# Tuning a minibinder against a PARP catalytic domain

The target was a PARP catalytic domain-containing protein from Aquarana catesbeiana.

Target sequence: MEKIQNRYLSEILQYKKGAKLPKKTGQLYQVVPRQFTRLVCDVGFQRIFSNPKDPKYGQGIYFTDTPRRALEVFQTPKEESDLIYIFQAEVLVENPAEGRRDLPVLVPKTTFLKSKPYDFLDLCDSLVNVKYSTTIFVIPDSFQANPLYLFTCRRQGSGSTRI

Starting binder sequence: MKEEVDADEVWSQFQKRFPEFKGVDSKSLREVLAYLVEGSESDFEEILEWFEGWSPEELLDELERIYRIRKRR

Folding the sequences together gives this model.
Amino acid sequence: MEKIQNRYLSEILQYKKGAKLPKKTGQLYQVVPRQFTRLVCDVGFQRIFSNPKDPKYGQGIYFTDTPRRALEVFQTPKEESDLIYIFQAEVLVENPAEGRRDLPVLVPKTTFLKSKPYDFLDLCDSLVNVKYSTTIFVIPDSFQANPLYLFTCRRQGSGSTRI
Amino acid sequence: MKEEVDADEVWSQFQKRFPEFKGVDSKSLREVLAYLVEGSESDFEEILEWFEGWSPEELLDELERIYRIRKRR
Repeated sequence: MEKIQNRYLSEILQYKKGAKLPKKTGQLYQVVPRQFTRLVCDVGFQRIFSNPKDPKYGQGIYFTDTPRRALEVFQTPKEESDLIYIFQAEVLVENPAEGRRDLPVLVPKTTFLKSKPYDFLDLCDSLVNVKYSTTIFVIPDSFQANPLYLFTCRRQGSGSTRI
Repeated sequence: MKEEVDADEVWSQFQKRFPEFKGVDSKSLREVLAYLVEGSESDFEEILEWFEGWSPEELLDELERIYRIRKRR
């Protein structure tokens, strides 16, 4: 387990949480290919650094509630390395909405000139698989997540991984 | 013994693999691709194979997001 310290990403997440009534965050997980682990530590979680097997809850950056769930959701190496890399992150989760496959990347409301796109898109921090007992979260912006820990796990036999 | 990254060579190899970008003249894309090659734990060929799973429009958008993050730091 490696502890990650990125002051830039940490400060941006604190800004997005707010000072007076901070938005809720969760401790969530993502499997990341080895070639991108350093890049996540430097610029945060990007869509092109991860590969969910079936992104059916919208276009964005996927996370799960547990490391075991991450092994089910994300593509993992099937042979060769045996090693699997899992990040634990602080992720903004305050205002969820139920995700759908064709939903675009959500963006925060940022202009007074817009009259009325989709109001629920302006208010959501994340898309989720279900609102109660949520196991999959999708965020639109890398600045809504801060990597905290990186775990290196060893694959053990076909279809089995220990943490 | 990591060799220095030649941004022009990286760009040339990227355009060979993704002909959709041959008409694109972008300093930002050259810089972000060099950054990705320098920051990855694998060779550039593996990164190119990874990018083949993405549509050109999505890839362009995501590369530009990374470029802007690096410039703001």

Every structure and binding outcome described here was predicted by computation, not measured.

## 1. L63->A, I69->K, R70->E

The first mutant changed helix 4 of the starting binder, which served as the current lead. I69 lay against target V43 and F143, while L63 and R70 only grazed target I48 and V43, respectively.

The result was a large predicted loss, with no reliable binding pose. Putting a charge at the hydrophobic I69 contact may have been costly, but the mutations were not separated.

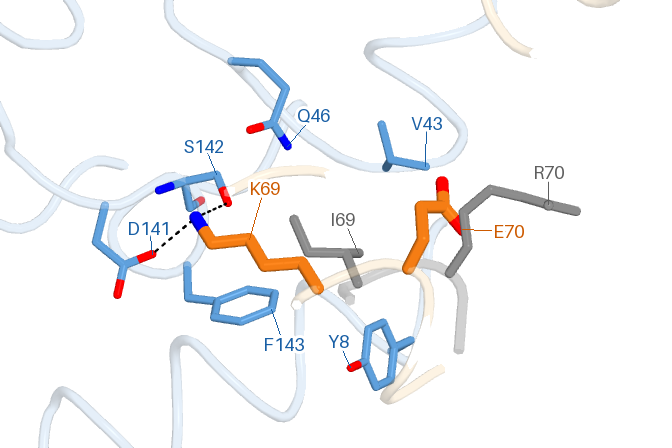
I69->K and R70->E near target V43 and F143, with old side chains in gray, new ones in orange and target residues in blue. Only one of the repeated predictions is pictured each time, with dashes for its possible hydrogen bonds; the description keeps to bonds found in a majority of the models.

## 2. I66->H

Binder I66, on helix 4, nestled against target Q46, I48 and F49.

Histidine was predicted to impair binding severely, and the binder could no longer be placed with confidence. A flat, polar ring probably fitted poorly on this largely hydrophobic patch.

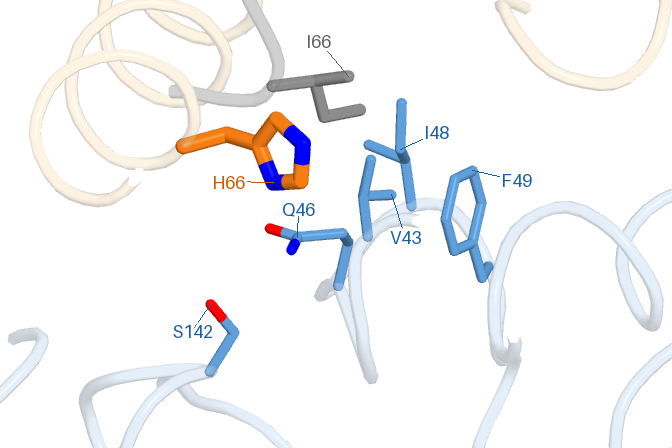
I66->H, laid onto the earlier design's pose, beside target Q46, I48 and F49.

## 3. E41->D, W54->F, R72->A

In the binder's loops, E41 formed salt bridges with target R34 and R38, and W54 rested on target R47 and I48. R72, on helix 4, brushed target Y8.

The modelled interface improved, and this mutant became the current lead. D41 kept both salt bridges, F54 added contact with target N51, and A72 remained peripheral. The smaller ring may have seated better, although no single mutation could be credited.

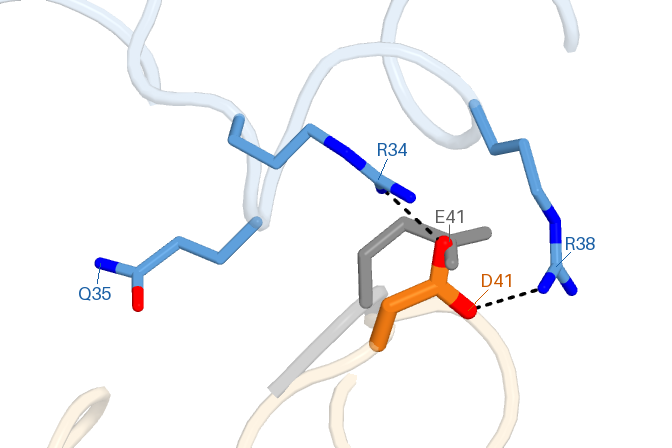
E41->D with target R34, Q35 and R38.

## 4. F54->Q, E62->D

Binder F54 covered target R47, I48 and N51. E62, on helix 4, touched target R47 and I48 and paired with the arginine's charge.

The modelled interface deteriorated sharply. Q54 hydrogen-bonded to target R47 but gave up the ring's packing, while D62 kept the glutamate's contacts. A polar bond was plausibly a poor trade for an aromatic surface, though the shorter acid could also have contributed.

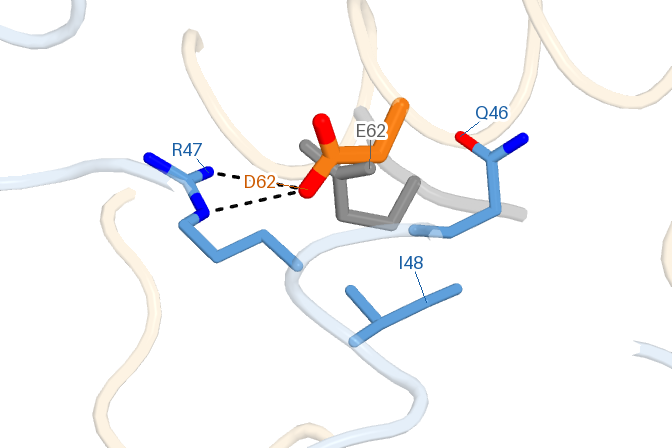
E62->D beside target Q46, R47 and I48.

## 5. D6->K, E62->D

Here the same change to binder E62, the partner of target R47 and I48, was combined with one at D6, a loop residue with no stable target contact.

This was a predicted loss. K6 stayed off the target. D62 kept its salt bridge and added hydrogen bonds to the backbone of target R47 and I48, but binder E58 lost its own bridge to R47. The shorter acid may have disturbed the arrangement around that arginine.

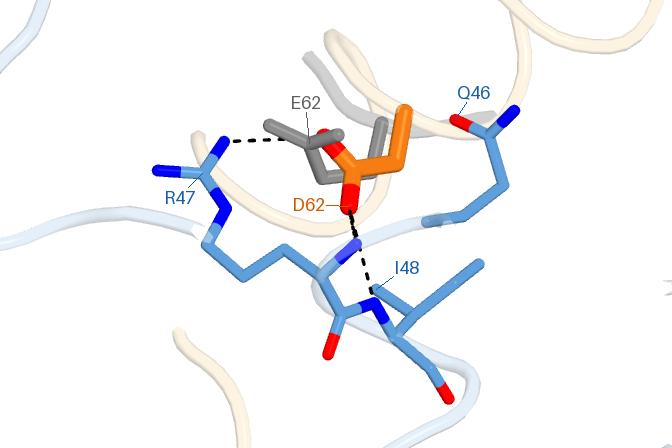
E62->D and the target stretch from Q46 to I48.

## 6. G39->A, D61->N

Binder G39, on helix 2, skimmed target Q35, R38 and L39. D61, on helix 4, made no lasting contact.

The pair was predicted to improve binding and was carried forward in the current lead. A39 settled against target L39, while N61 remained out of contact. Binder E46 gained a backbone hydrogen bond to target Q35, and binder I47 met target Q35 and F36, although D41 let go of target R34. Alanine may have steadied the helix, but its share could not be separated from that of N61.

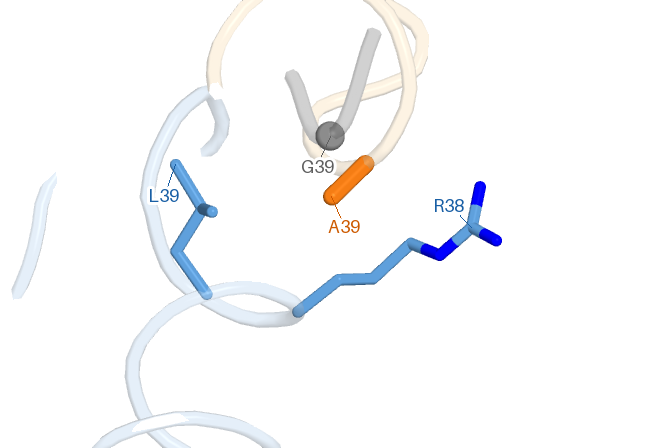
G39->A next to target R38 and L39.

## 7. K2->Y, F51->T, I69->L

Binder F51, on helix 3, leaned on target F36 and I48, and I69 on target V43 and F143. K2, in the opening loop, had no steady partner.

A large predicted loss followed. T51 hardly reached target I48, whereas L69 kept the isoleucine's contacts and added target Y8. Y2 stayed clear. Removing the aromatic ring at 51 was the likeliest cause, though it was not tested alone.

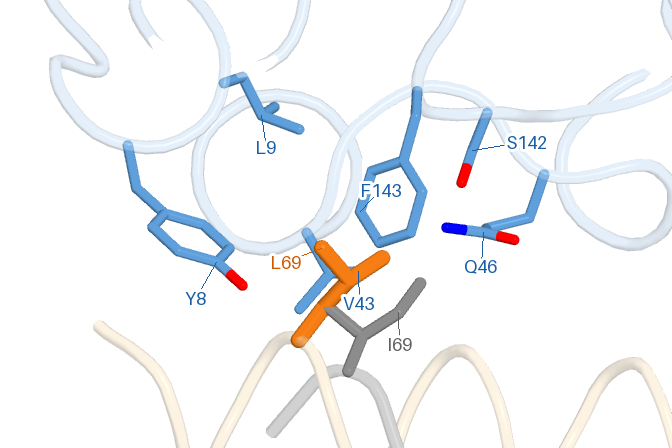
I69->L among target Y8, V43 and F143.

## 8. L59->H, E62->Q, R65->E

All these mutations fell on binder helix 4. E62 lay along target R47 and I48, while L59 and R65 lightly touched target I48 and Q46, respectively.

Predicted binding was greatly impaired. H59 lost contact, and Q62 kept its packing, reached target L106 and hydrogen-bonded to the backbone of R47. E65 met target Q46 and hydrogen-bonded to S142, but sat close to the like-charged D141. That repulsion, or losing the acid beside target R47, may have outweighed the new contacts.

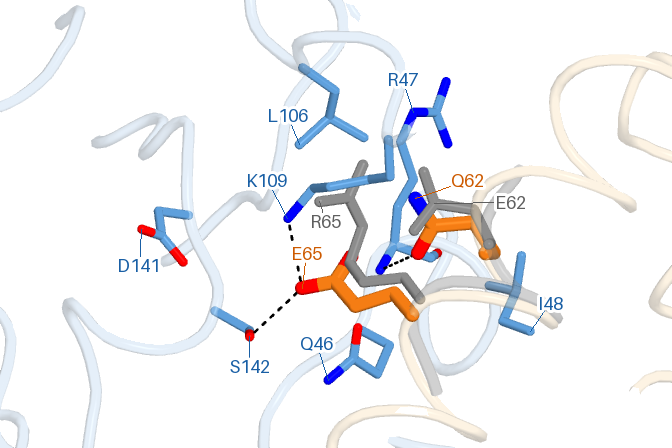
E62->Q and R65->E with target Q46, R47, I48, D141 and S142.

## 9. A39->W, I47->H, F54->W

Binder A39 touched target L39, and I47, on helix 3, touched target Q35 and F36. F54 sat over target R47, I48 and N51.

The modelled interface was about as good as before, so the current lead stayed. W39 spread to target R38 and D42, H47 added a hydrogen bond to target Q35, and W54 matched the phenylalanine's contacts. Binder F51, however, lost its hold on target F36 and I48. Gains and losses may have cancelled.

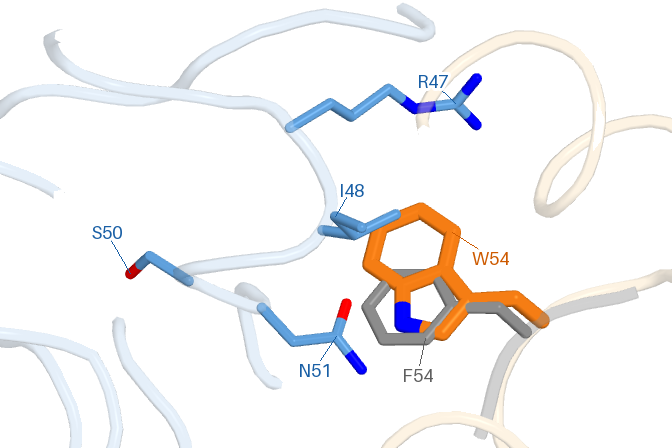
F54->W against target R47, I48 and N51.

## 10. R70->I

In the current lead, binder R70 formed a salt bridge with target D42 and lay against V43.

Isoleucine brought a predicted gain, and this mutant took over as the current lead. I70 merely grazed target V43, and contact with target L39 passed from binder A39 to S40. These contacts did not explain the gain. The salt bridge was evidently dispensable, perhaps because binder Y35 and R73 also served target D42.

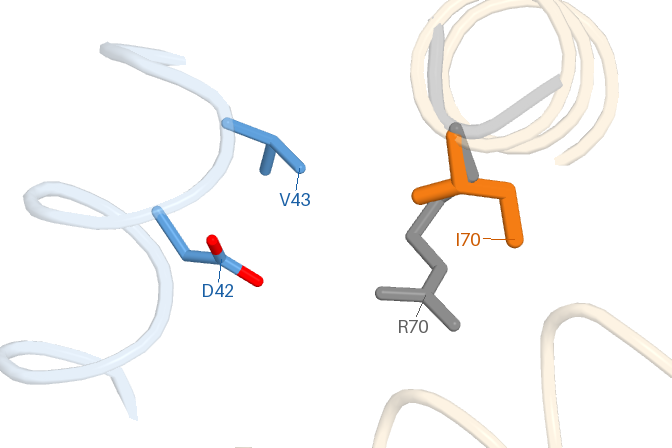
R70->I near target D42 and V43.

## 11. E62->D

Binder E62, still packed against target R47 and I48 and salt-bridged to R47, was now shortened on its own.

The modelled interface deteriorated greatly. D62 kept the packing and hydrogen-bonded to the backbone of both residues, but the salt bridge disappeared, as did the contacts of binder E46 and I47 with target Q35. Earlier D62 mutants had kept the bridge and also fared poorly, so glutamate's reach probably mattered beyond that one bond.

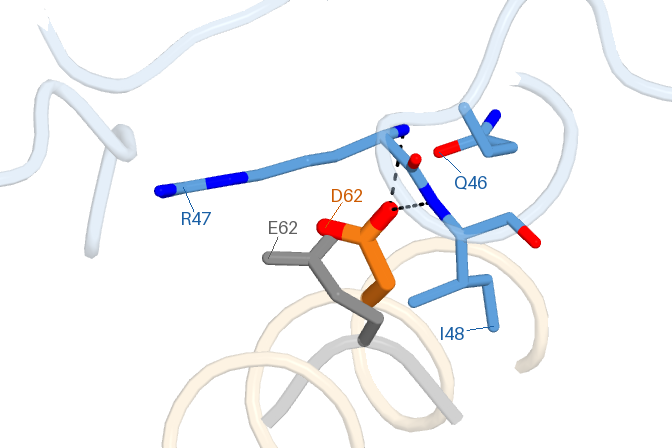
E62->D alongside target Q46, R47 and I48.

## 12. I69->V

This mutation trimmed a carbon from binder I69, which rested on target V43 and F143.

Predicted binding was essentially unchanged, and the current lead was retained. V69 held the same contacts, suggesting that a smaller branched hydrophobic residue covered this patch adequately.

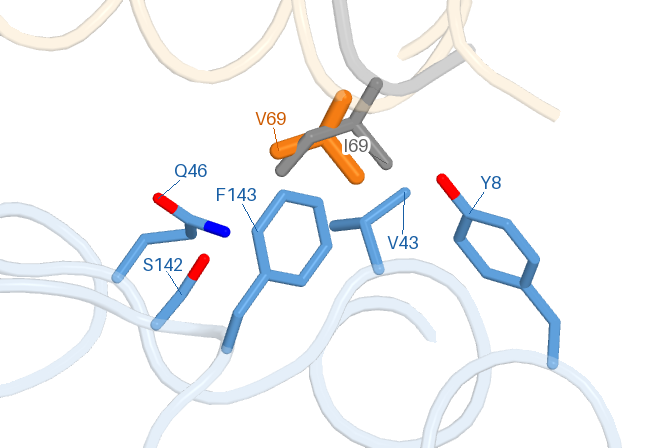
I69->V facing target V43 and F143.

## 13. A39->Q, D41->Y, W50->S

Binder W50, on helix 3, spanned target P33, F36, S50, N51, Q75 and P77 and hydrogen-bonded to the backbone of I48. D41 paired with target R38, and A39 lay just within reach of target R38, L39 and D42.

The combination was predicted to impair binding. S50 retained only target F36. Q39 met target L39, and Y41 packed against target R34, Q35 and R38 and made a backbone hydrogen bond with Q35, but formed no salt bridge. These additions probably could not replace the tryptophan's broad footprint.

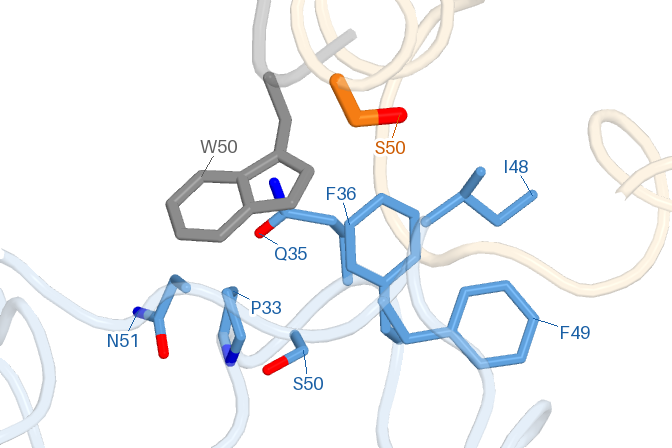
W50->S with target P33, F36, I48, S50 and N51.

## 14. F44->E

Binder F44 sat on helix 3 and had no persistent contact with the target.

The outcome was a predicted loss. E44 did not engage the target either, yet binder E62 lost its salt bridge to target R47. The effect was presumably indirect, with the phenylalanine perhaps supporting the binder's own fold.

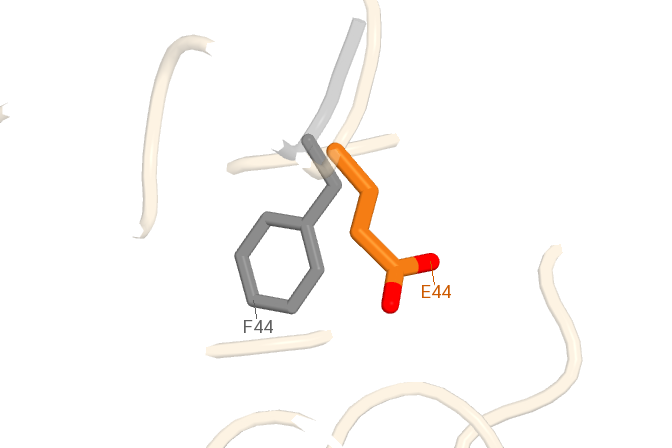
F44->E, with no target residue close enough to be drawn.

## 15. A39->Y, W50->F, L63->E

Binder A39 was at the fringe of target R38, L39 and D42. W50 made its broad contact around target F36 and bonded to the backbone of I48, while L63 now packed against I48.

Predicted binding fell steeply, leaving no trustworthy pose. Phenylalanine lacks tryptophan's hydrogen-bond donor, but the mutant with serine there had still docked. This cast suspicion on the charge placed beside target I48, without proving it responsible.

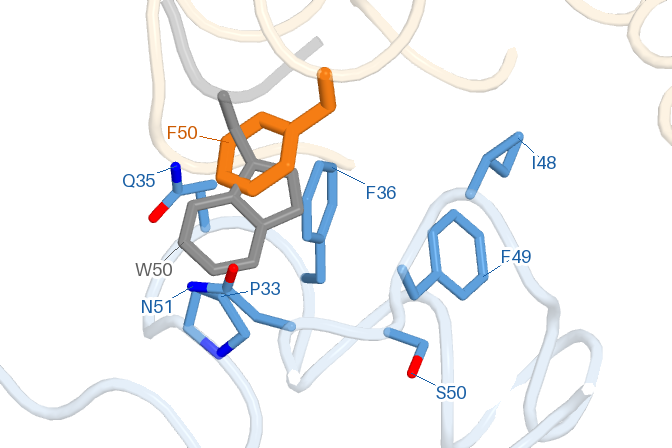
W50->F amid target P33, F36, I48, S50 and N51.

## 16. D6->K, S40->A, E46->G

Binder S40, on helix 2, contacted target L39, and E46, on helix 3, made a backbone hydrogen bond to target Q35. D6 had no regular partner.

The modelled interface deteriorated. A40 and G46 kept only faint contacts, binder I47 slipped off target Q35, and K6 remained uninvolved. Glycine may have loosened helix 3, although the other mutations could have played a part.

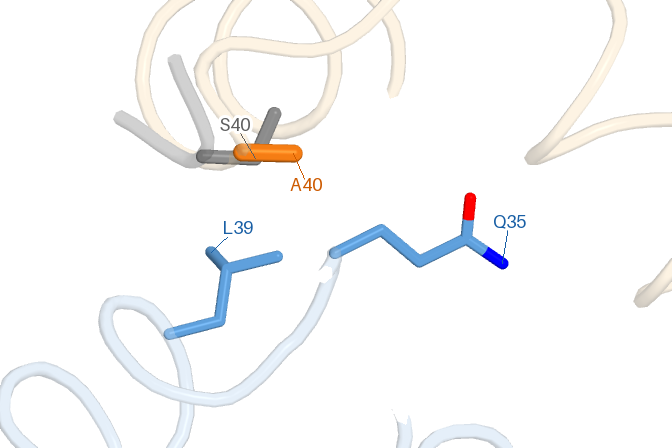
S40->A beside target Q35 and L39.

## 17. D41->A, I47->V, E58->K

Binder D41 and E58, the latter on helix 4, formed salt bridges with target R38 and R47, respectively. I47 touched target Q35 and F36.

This mutant was predicted to impair binding. V47 preserved its contacts, and A41 packed against target R34 and R38 with a backbone hydrogen bond to R34. K58 scarcely reached target R47. Both salt bridges were gone, so poorer charge matching was the probable cause.

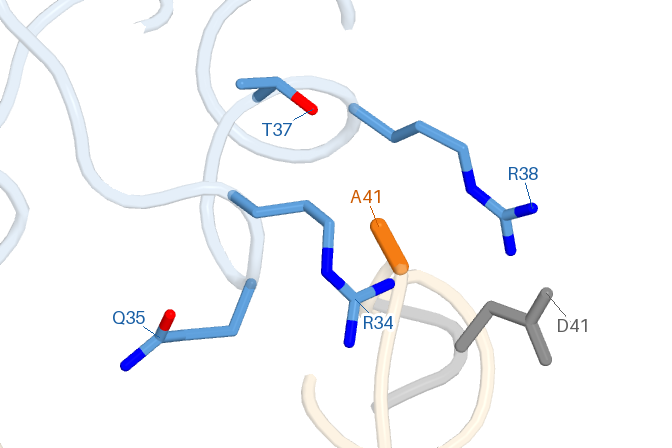
D41->A with target R34, Q35 and R38.

## 18. F54->L

The ring of binder F54 lay across target R47, I48 and N51.

Replacing it with leucine gave a large predicted loss. L54 kept target R47 and I48 but missed N51, and binder E46 and I47 came away from target Q35. Since phenylalanine and tryptophan were both accommodated here, the site seemed to need a flat aromatic face more than hydrophobicity alone.

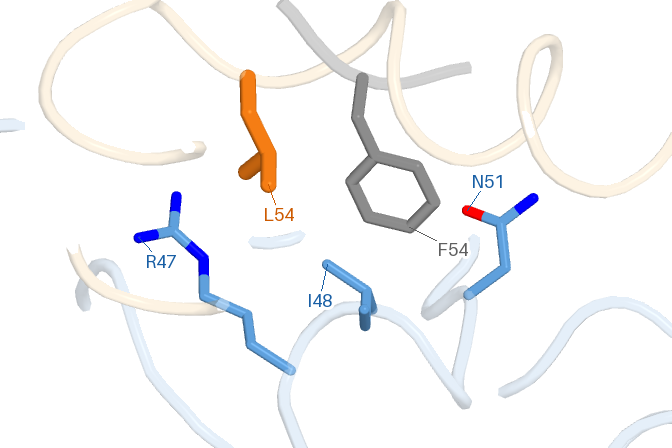
F54->L near target R47, I48 and N51.

## 19. S42->L, E49->Q, I66->A

Binder S42, in a loop, hydrogen-bonded to target R34 and touched Q35. E49, on helix 3, brushed target K78, and I66 was seated against target Q46, I48 and F49.

The modelled interface deteriorated drastically, and no dependable pose emerged. Alanine probably left the patch under I66 unfilled, consistent with the sensitivity seen with histidine, though losing the serine's hydrogen bond may also have mattered.

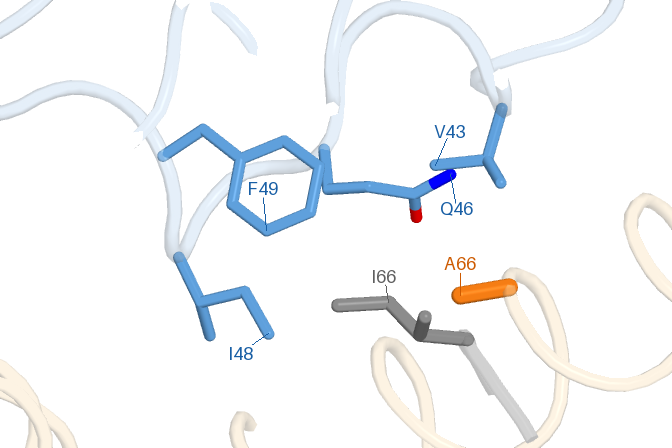
I66->A opposite target Q46, I48 and F49.

## What the predictions favored

The best design was mutant 10, which carried G39->A, E41->D, W54->F, D61->N, R70->I and R72->A. Its interface was modelled with confidence, and it was predicted to bind far better than the starting design.

Final binder sequence: MKEEVDADEVWSQFQKRFPEFKGVDSKSLREVLAYLVEASDSDFEEILEWFEGFSPEELLNELERIYRIIKAR

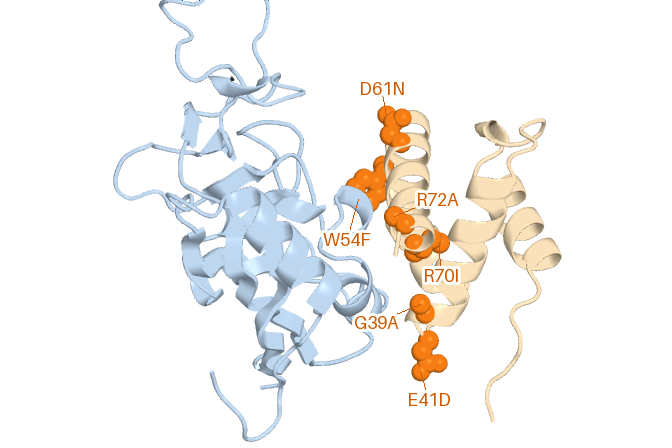
The final complex, with the target in pale blue, the binder in pale orange and side chains that differ from the start as orange spheres.

The predictions favored hydrophobic coverage of target F36, I48 and F49. Single mutations supported isoleucine at binder 66 and an aromatic ring at 54, while combined mutations suggested keeping W50, F51 and L63. Binder Y35 and L36, which covered target L39 and its neighbors, were never varied. At binder 69, isoleucine and valine served about equally against target V43 and F143.

Around this core, the models favored acids facing the target's arginines: glutamate at binder 62 and, less certainly, at 58 for target R47, and an acid at 41 for target R38. Binder R73 paired with target D42, while position 70 did better as isoleucine than as arginine. Binder S42, E46 and I47 held the edge at target R34 and Q35, a contact that weakened in several poorer mutants.

The predictions argued against shortening binder E62, removing the ring at 54, putting polar or charged residues on the hydrophobic contacts, and possibly placing an acid near target D141. They also favored keeping binder F44, even though it made no steady contact with the target.